# Mutating a minibinder against a DUF2958 protein

The target was a DUF2958 domain-containing protein from Undibacterium sp. KW1, possibly just one domain of it.

Target sequence: MQQQNKLIEAVAARLKDYPLYSQEDSAGNPMIAARLFNAAGSGTWYLSEFDGERIAFGYVTGLDYDEWGYVDLQEMAAIQFSGWHCIEVDLHFTPCRFLDLPPST

Starting design: QLRPLNVSAEAIDFALNNAVKQVGRFSPEAADEVARLKERALRAHERLDYDELLAAAEAVQEIEDYFLDSGRGEMADRVLRKLRQQ

Backbone model:
Amino acid sequence: MQQQNKLIEAVAARLKDYPLYSQEDSAGNPMIAARLFNAAGSGTWYLSEFDGERIAFGYVTGLDYDEWGYVDLQEMAAIQFSGWHCIEVDLHFTPCRFLDLPPST
Amino acid sequence: QLRPLNVSAEAIDFALNNAVKQVGRFSPEAADEVARLKERALRAHERLDYDELLAAAEAVQEIEDYFLDSGRGEMADRVLRKLRQQ
């Protein structure tokens, strides 16, 4: 619950300048301001837009399919493994253009 | 004289290429149809043909709605939202 609020707050702070649809003209090379990852498993989410409350837009990788799409951060913040909220914000991620991301991501 | 469209060719290509990929997880035949609709949309954009662009994007949205689960973002919506504001 408290960790869930911290996830949304951290993403909102990082994406405060990038509301939903704000990077449509950047096509496939928007600024990525937040990276989320599953500390208990697979999955990385590179976020480019966020409505401030629930819905983000970004690129998911490390699962069955690498794809752009909408992400429900309220649902992600609720994900638990063995009682722990396992989706975390990468605190060391420095914003950059999507195409400038490291190849392993 | 035709008015510039409020969505770019690059935005159309990005959104609808991702629609092809997403639909292709369920049906390669449907993905081929989305790819044809994408080309129709890009040609319509080149001609500044709002009605044809809208129709092509709406057709992609119908295909996305058939195959993709509720609650996932629709890639055609990134085109349609802008067009419907024009």

All structures here were computed, and every effect on binding was judged from a modelled interface, not measured.

The 86-residue binder rested on the target through helices 1 and 4. In helix 1, Phe14 and Asn18 lay against target Trp68, while Lys21, Gln22 and Arg25 followed the target's Tyr65–Trp68 stretch. In helix 4, Met75 and Arg78 met target Phe57, and Arg81 and Lys82 reached target Glu24. Each mutant was made from, and compared with, the best design so far, called the incumbent.

1. N18Y/R25K/E74I replaced Asn18, which lay on target Trp68; Arg25, which packed on target Tyr65 and paired with Glu67; and loop residue Glu74, which grazed target Tyr70. The mutant was predicted to bind far worse. Tyr18 and Ile74 gained contacts, but Lys25 lacked the salt bridge, and Lys21 and Gln22 lost their hydrogen bonds to the target backbone. These polar losses may have outweighed the added packing.

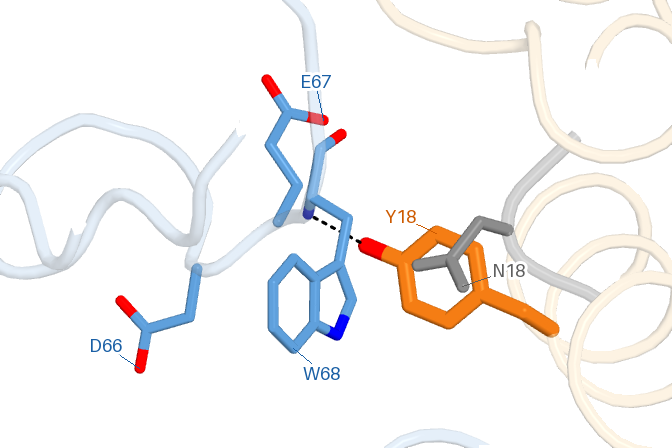
N18Y beside target Asp66, Glu67 and Trp68, with the old side chain gray, the new one orange and target residues blue. Throughout, dashed lines are the polar contacts of just the one model drawn; only those that persist from model to model count as bonds in the text.

2. F14A removed a helix 1 ring that rested on target Ala27, Gly28, Phe57 and Trp68. Predicted binding was far worse, and the binder could not be placed reliably. A methyl group presumably could not cover this nonpolar patch.

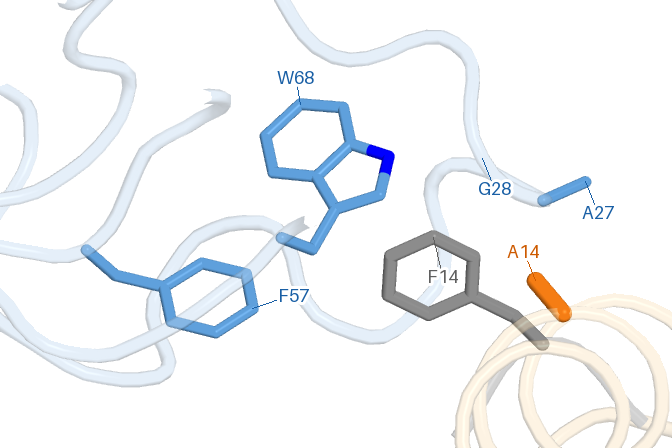
F14A with target Ala27, Gly28, Phe57 and Trp68.

3. F14Y/Q22D/R78F changed that same ring, along with Gln22, hydrogen-bonded to the backbone of target Trp68, and Arg78, which paired with target Glu49 and contacted Phe57 and Tyr70. This mutant was predicted to bind far worse, with no dependable pose. Phe78 could not supply a salt bridge, though any of the mutations could have been responsible.

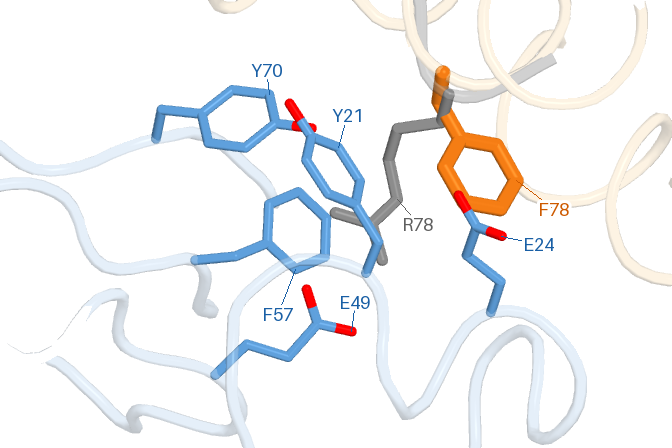
R78F overlaid near target Glu49, Phe57 and Tyr70.

4. A15Y enlarged a helix 1 residue that had no steady contact with the target. The mutant was predicted to bind better and became the incumbent. The pose shifted, Phe14 left target Phe57, and Tyr15 hydrogen-bonded to the backbone of target Glu24. Tyrosine's length and hydroxyl probably reached a partner unavailable to alanine.

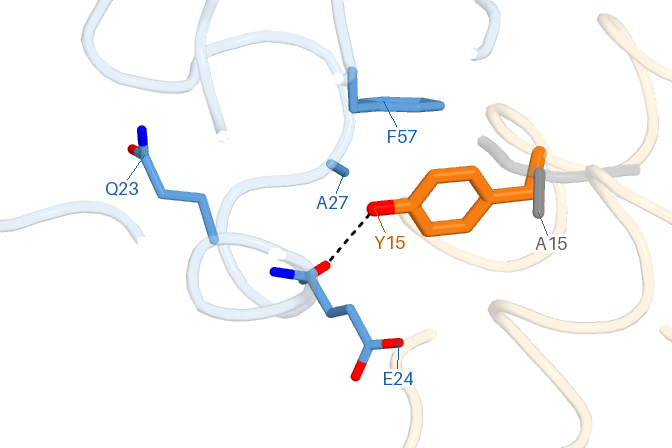
A15Y with target Gln23, Glu24, Ala27 and Phe57.

5. N18Q/E74Q lengthened Asn18, on target Trp68, and neutralized Glu74, now against target Tyr70. Predicted binding was better, and both mutations were carried forward. Gln18 stayed on Trp68, Gln74 only brushed Tyr70, and Tyr15 gained packing on target Glu24. Shedding a negative charge may have suited this acidic surface, but neither mutation was tested alone.

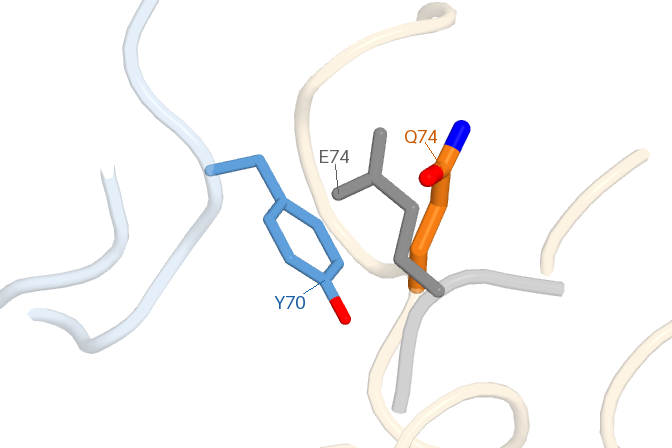
E74Q beside target Tyr70.

6. F14Y/Y15R/K82Q altered Phe14, on target Ala27, Gly28 and Trp68; Tyr15, on target Glu24 and Ala27; and Lys82, now paired with target Asp25. The mutant was predicted to bind far worse. It sat differently, with Tyr14 and Arg15 making no lasting contact and Gln82 against target Leu63. Disturbing both neighboring rings may have unseated helix 1.

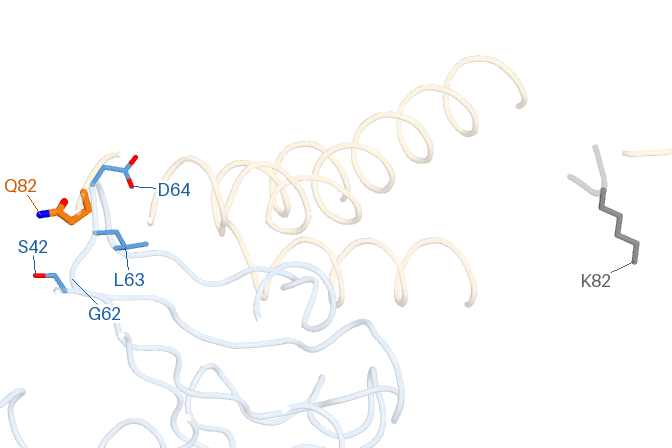
K82Q in an overlay with target Ser42, Gly62, Leu63 and Asp64.

7. V20A/I63L changed residues in helices 1 and 3, neither in steady contact with the target. Binding was predicted to be far worse, and no reliable pose emerged. Interface contacts did not explain this, although shrinking Val20 might have loosened the binder's own packing.

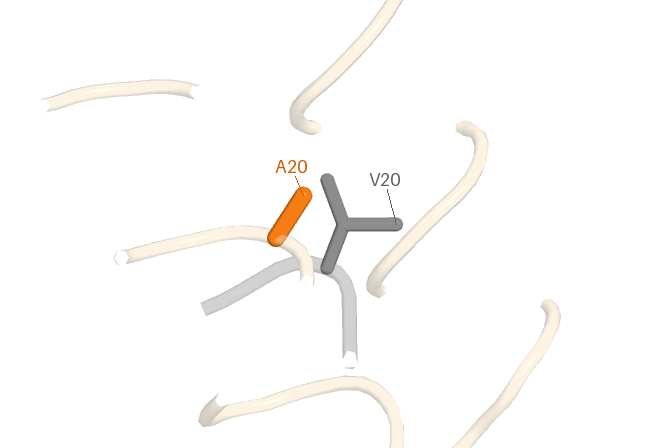
V20A in an overlay, with no target residue close enough to draw.

8. N17G/V34I/I63L altered helices 1, 2 and 3 at positions without steady target contacts. This combination was predicted to bind better and became the incumbent. The new residues also stayed clear of the target, so any benefit was presumably indirect. Leu63 was tolerated here, which cast suspicion on V20A in the previous mutant.

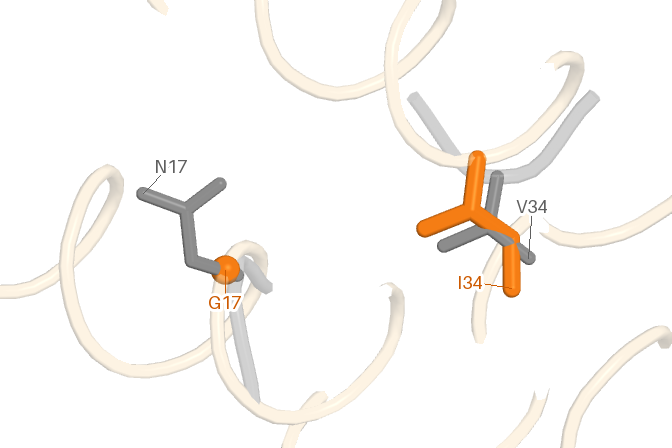
N17G and V34I, with no target residue close enough to draw.

9. Y15W/R81L replaced Tyr15, hydrogen-bonded to the backbone of target Glu24, and Arg81, which paired with Glu24 and packed on target Tyr21. The mutant was predicted to bind far worse. Trp15 kept the hydrogen bond and reached target Phe57 and Trp68, but Leu81 retained only the packing, and binder Asp77 lost its hydrogen bond to target Tyr70. Extra aromatic contact apparently could not offset the polar losses.

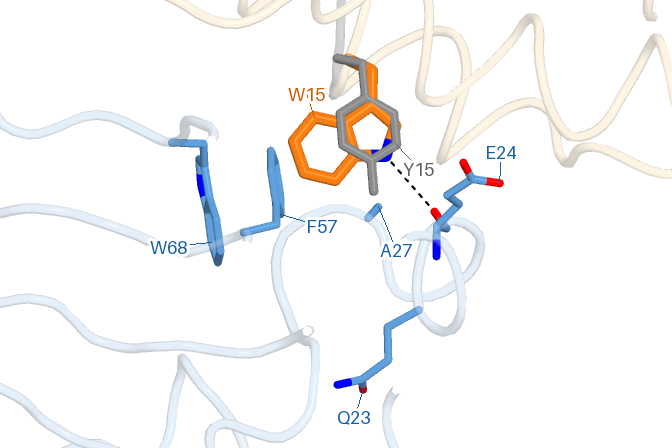
Y15W with target Glu24, Ala27, Phe57 and Trp68.

10. Y15G removed the side chain that met target Glu24 and Ala27. On its own, this gave far worse predicted binding. Gly15 made no stable contact, supporting a role for the tyrosine's packing and hydrogen bond. Glycine may also have weakened the helix.

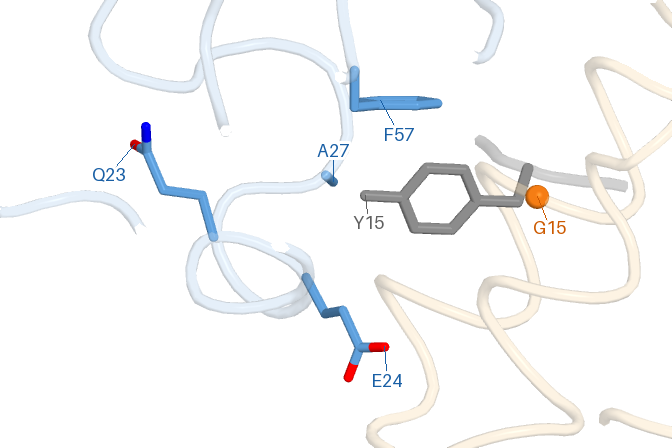
Y15G with target Gln23, Glu24, Ala27 and Phe57.

11. R25D/R78W replaced the arginines paired with target Glu67 and Glu49, respectively. The mutant was predicted to bind far worse. Asp25 of the binder just grazed target Tyr65. Trp78 packed on target Tyr21, Glu24 and Phe57 and hydrogen-bonded to Glu49, while Tyr15 lost its usual contacts. Losing both salt bridges was probably costly, and the bulky indole may have displaced Tyr15.

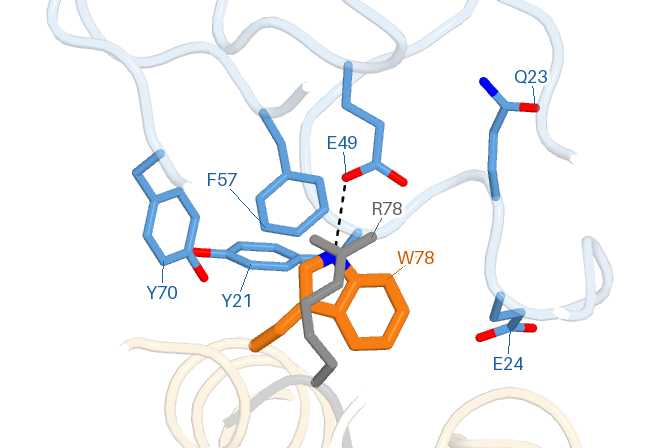
R78W with target Tyr21, Glu24, Glu49, Phe57 and Tyr70.

12. R25D/Q74I changed Arg25, which contacted target Tyr65, Asp66 and Glu67, and Gln74, resting on target Tyr70. Predicted binding was worse. Ile74 hardly reached Tyr70, and binder Asp25 packed on Tyr65 but sat near Glu67, suggesting repulsion. The smaller setback than in mutant 11 hinted that R78W had added harm there.

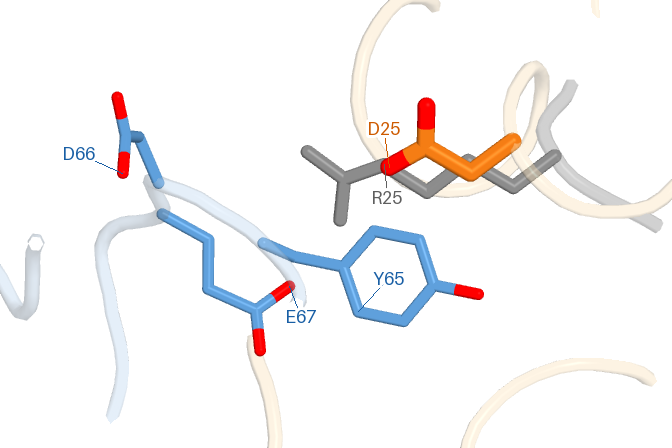
R25D with target Tyr65, Asp66 and Glu67.

13. Q18F put a ring in place of the amide lying on target Trp68. The mutant was predicted to bind far worse. Phe18 found no steady partner, the pose shifted, Gln22 lost its backbone hydrogen bond, and binder Arg72 lost a salt bridge to target Glu67. Tyr18 had also accompanied the loss of that hydrogen bond, so a ring here may prevent helix 1 from seating properly.

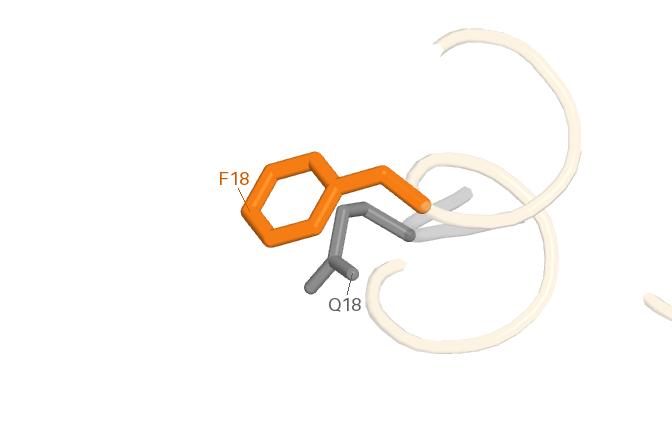
Q18F in an overlay, with no target residue close enough to draw.

14. K21Y/R81K replaced Lys21, hydrogen-bonded to the backbone of target Asp66, and Arg81, paired with target Glu24. Binding was predicted to be worse. The new tyrosine only skimmed Asp66, and Lys81 packed on the target's Tyr21 without forming the salt bridge. Either lost interaction could have mattered.

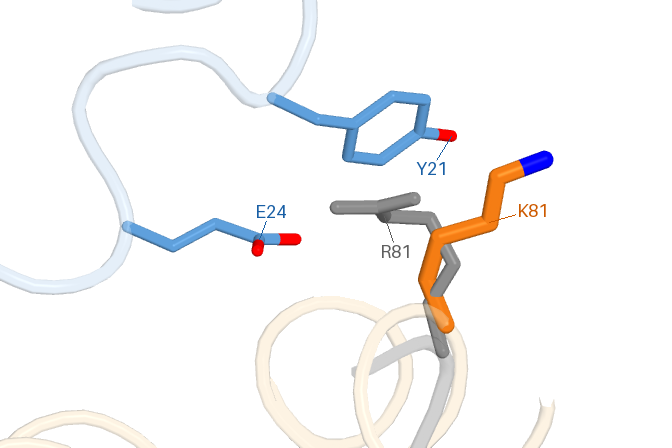
R81K with target Tyr21 and Glu24.

15. E10R/Q22I/R78I altered Glu10, on target Ala27; Gln22, bonded to the backbone of target Trp68; and Arg78, at target Glu49, Phe57 and Tyr70. The mutant was predicted to bind far worse and had no trustworthy pose. Isoleucine side chains offer neither hydrogen bonds nor charge, a plausible cause, though E10R could have contributed.

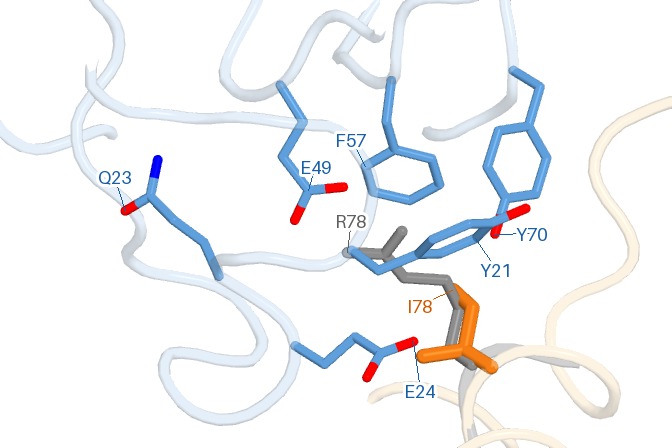
R78I overlaid near target Glu49, Phe57 and Tyr70.

16. R78K kept the positive charge facing target Glu49 but removed the guanidinium group of a residue hydrogen-bonded to target Tyr70. The mutant was predicted to bind worse. Lys78 paired with both Glu49 and target Glu24, yet the bond to Tyr70 vanished, as did Tyr15's bond to Glu24. Arginine's flat, branched tip probably organized this region better than charge alone.

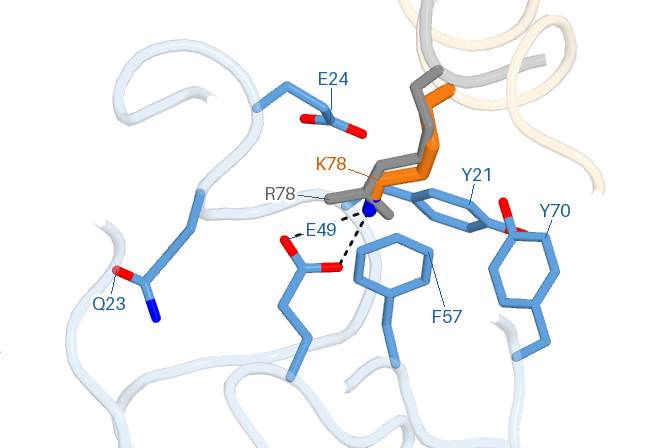
R78K with target Glu24, Glu49, Phe57 and Tyr70.

17. R78A cut back the same arginine, which spanned target Glu49, Phe57 and Tyr70. Predicted binding was far worse. The pose moved, Ala78 scarcely met Tyr70, and Tyr15 again lost its hydrogen bond. Lysine's milder penalty suggested that length and charge supplied part of arginine's value.

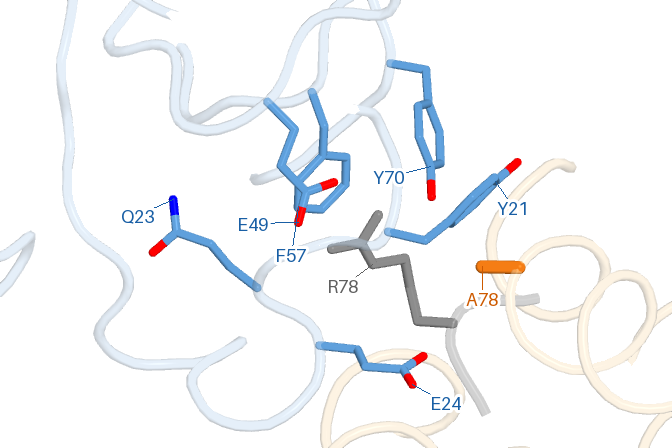
R78A with target Glu24, Glu49, Phe57 and Tyr70.

18. Q74M/R78K/K82R changed Gln74, on target Tyr70; Arg78, paired with target Glu49; and Lys82, paired with target Asp25. This mutant was predicted to bind worse. Met74 stayed on Tyr70, and Arg82 bridged target Glu24 and Asp25, but the hydrogen bonds from positions 15 and 78 disappeared, as with R78K alone. The additions apparently could not compensate.

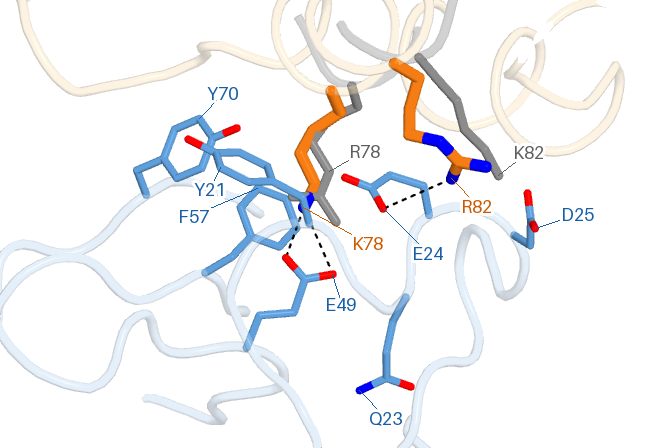
R78K and K82R with target Glu24, Asp25, Glu49 and Tyr70.

The best design was mutant 8, carrying A15Y/N17G/N18Q/V34I/I63L/E74Q. It was predicted to bind far better than the starting design, with a confidently modelled interface.

Final design: QLRPLNVSAEAIDFYLGQAVKQVGRFSPEAADEIARLKERALRAHERLDYDELLAAAEAVQELEDYFLDSGRGQMADRVLRKLRQQ

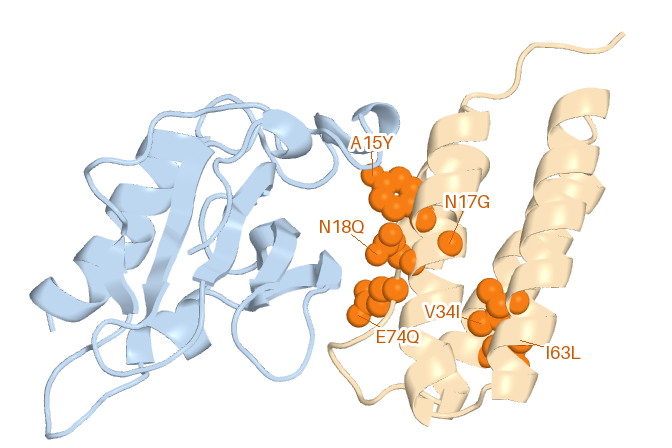
The final complex, with the target pale blue, the binder pale orange and side chains that differ from the start as orange spheres.

For this target, the predictions favored a binder with Phe14 covering target Ala27, Gly28 and Trp68, Tyr15 reaching the backbone of target Glu24, and Arg78 joining target Glu49, Phe57 and Tyr70. At position 18 they preferred an amide to a ring. Evidence from combined mutations also favored keeping Lys21 and Gln22 as hydrogen-bond partners for the target backbone, and Arg25 and Arg81 opposite target Glu67 and Glu24. They argued against shrinking positions 14, 15 or 78, putting an acid at 25, or trading polar interactions for nonpolar bulk, and suggested caution even with residues off the interface, such as Val20.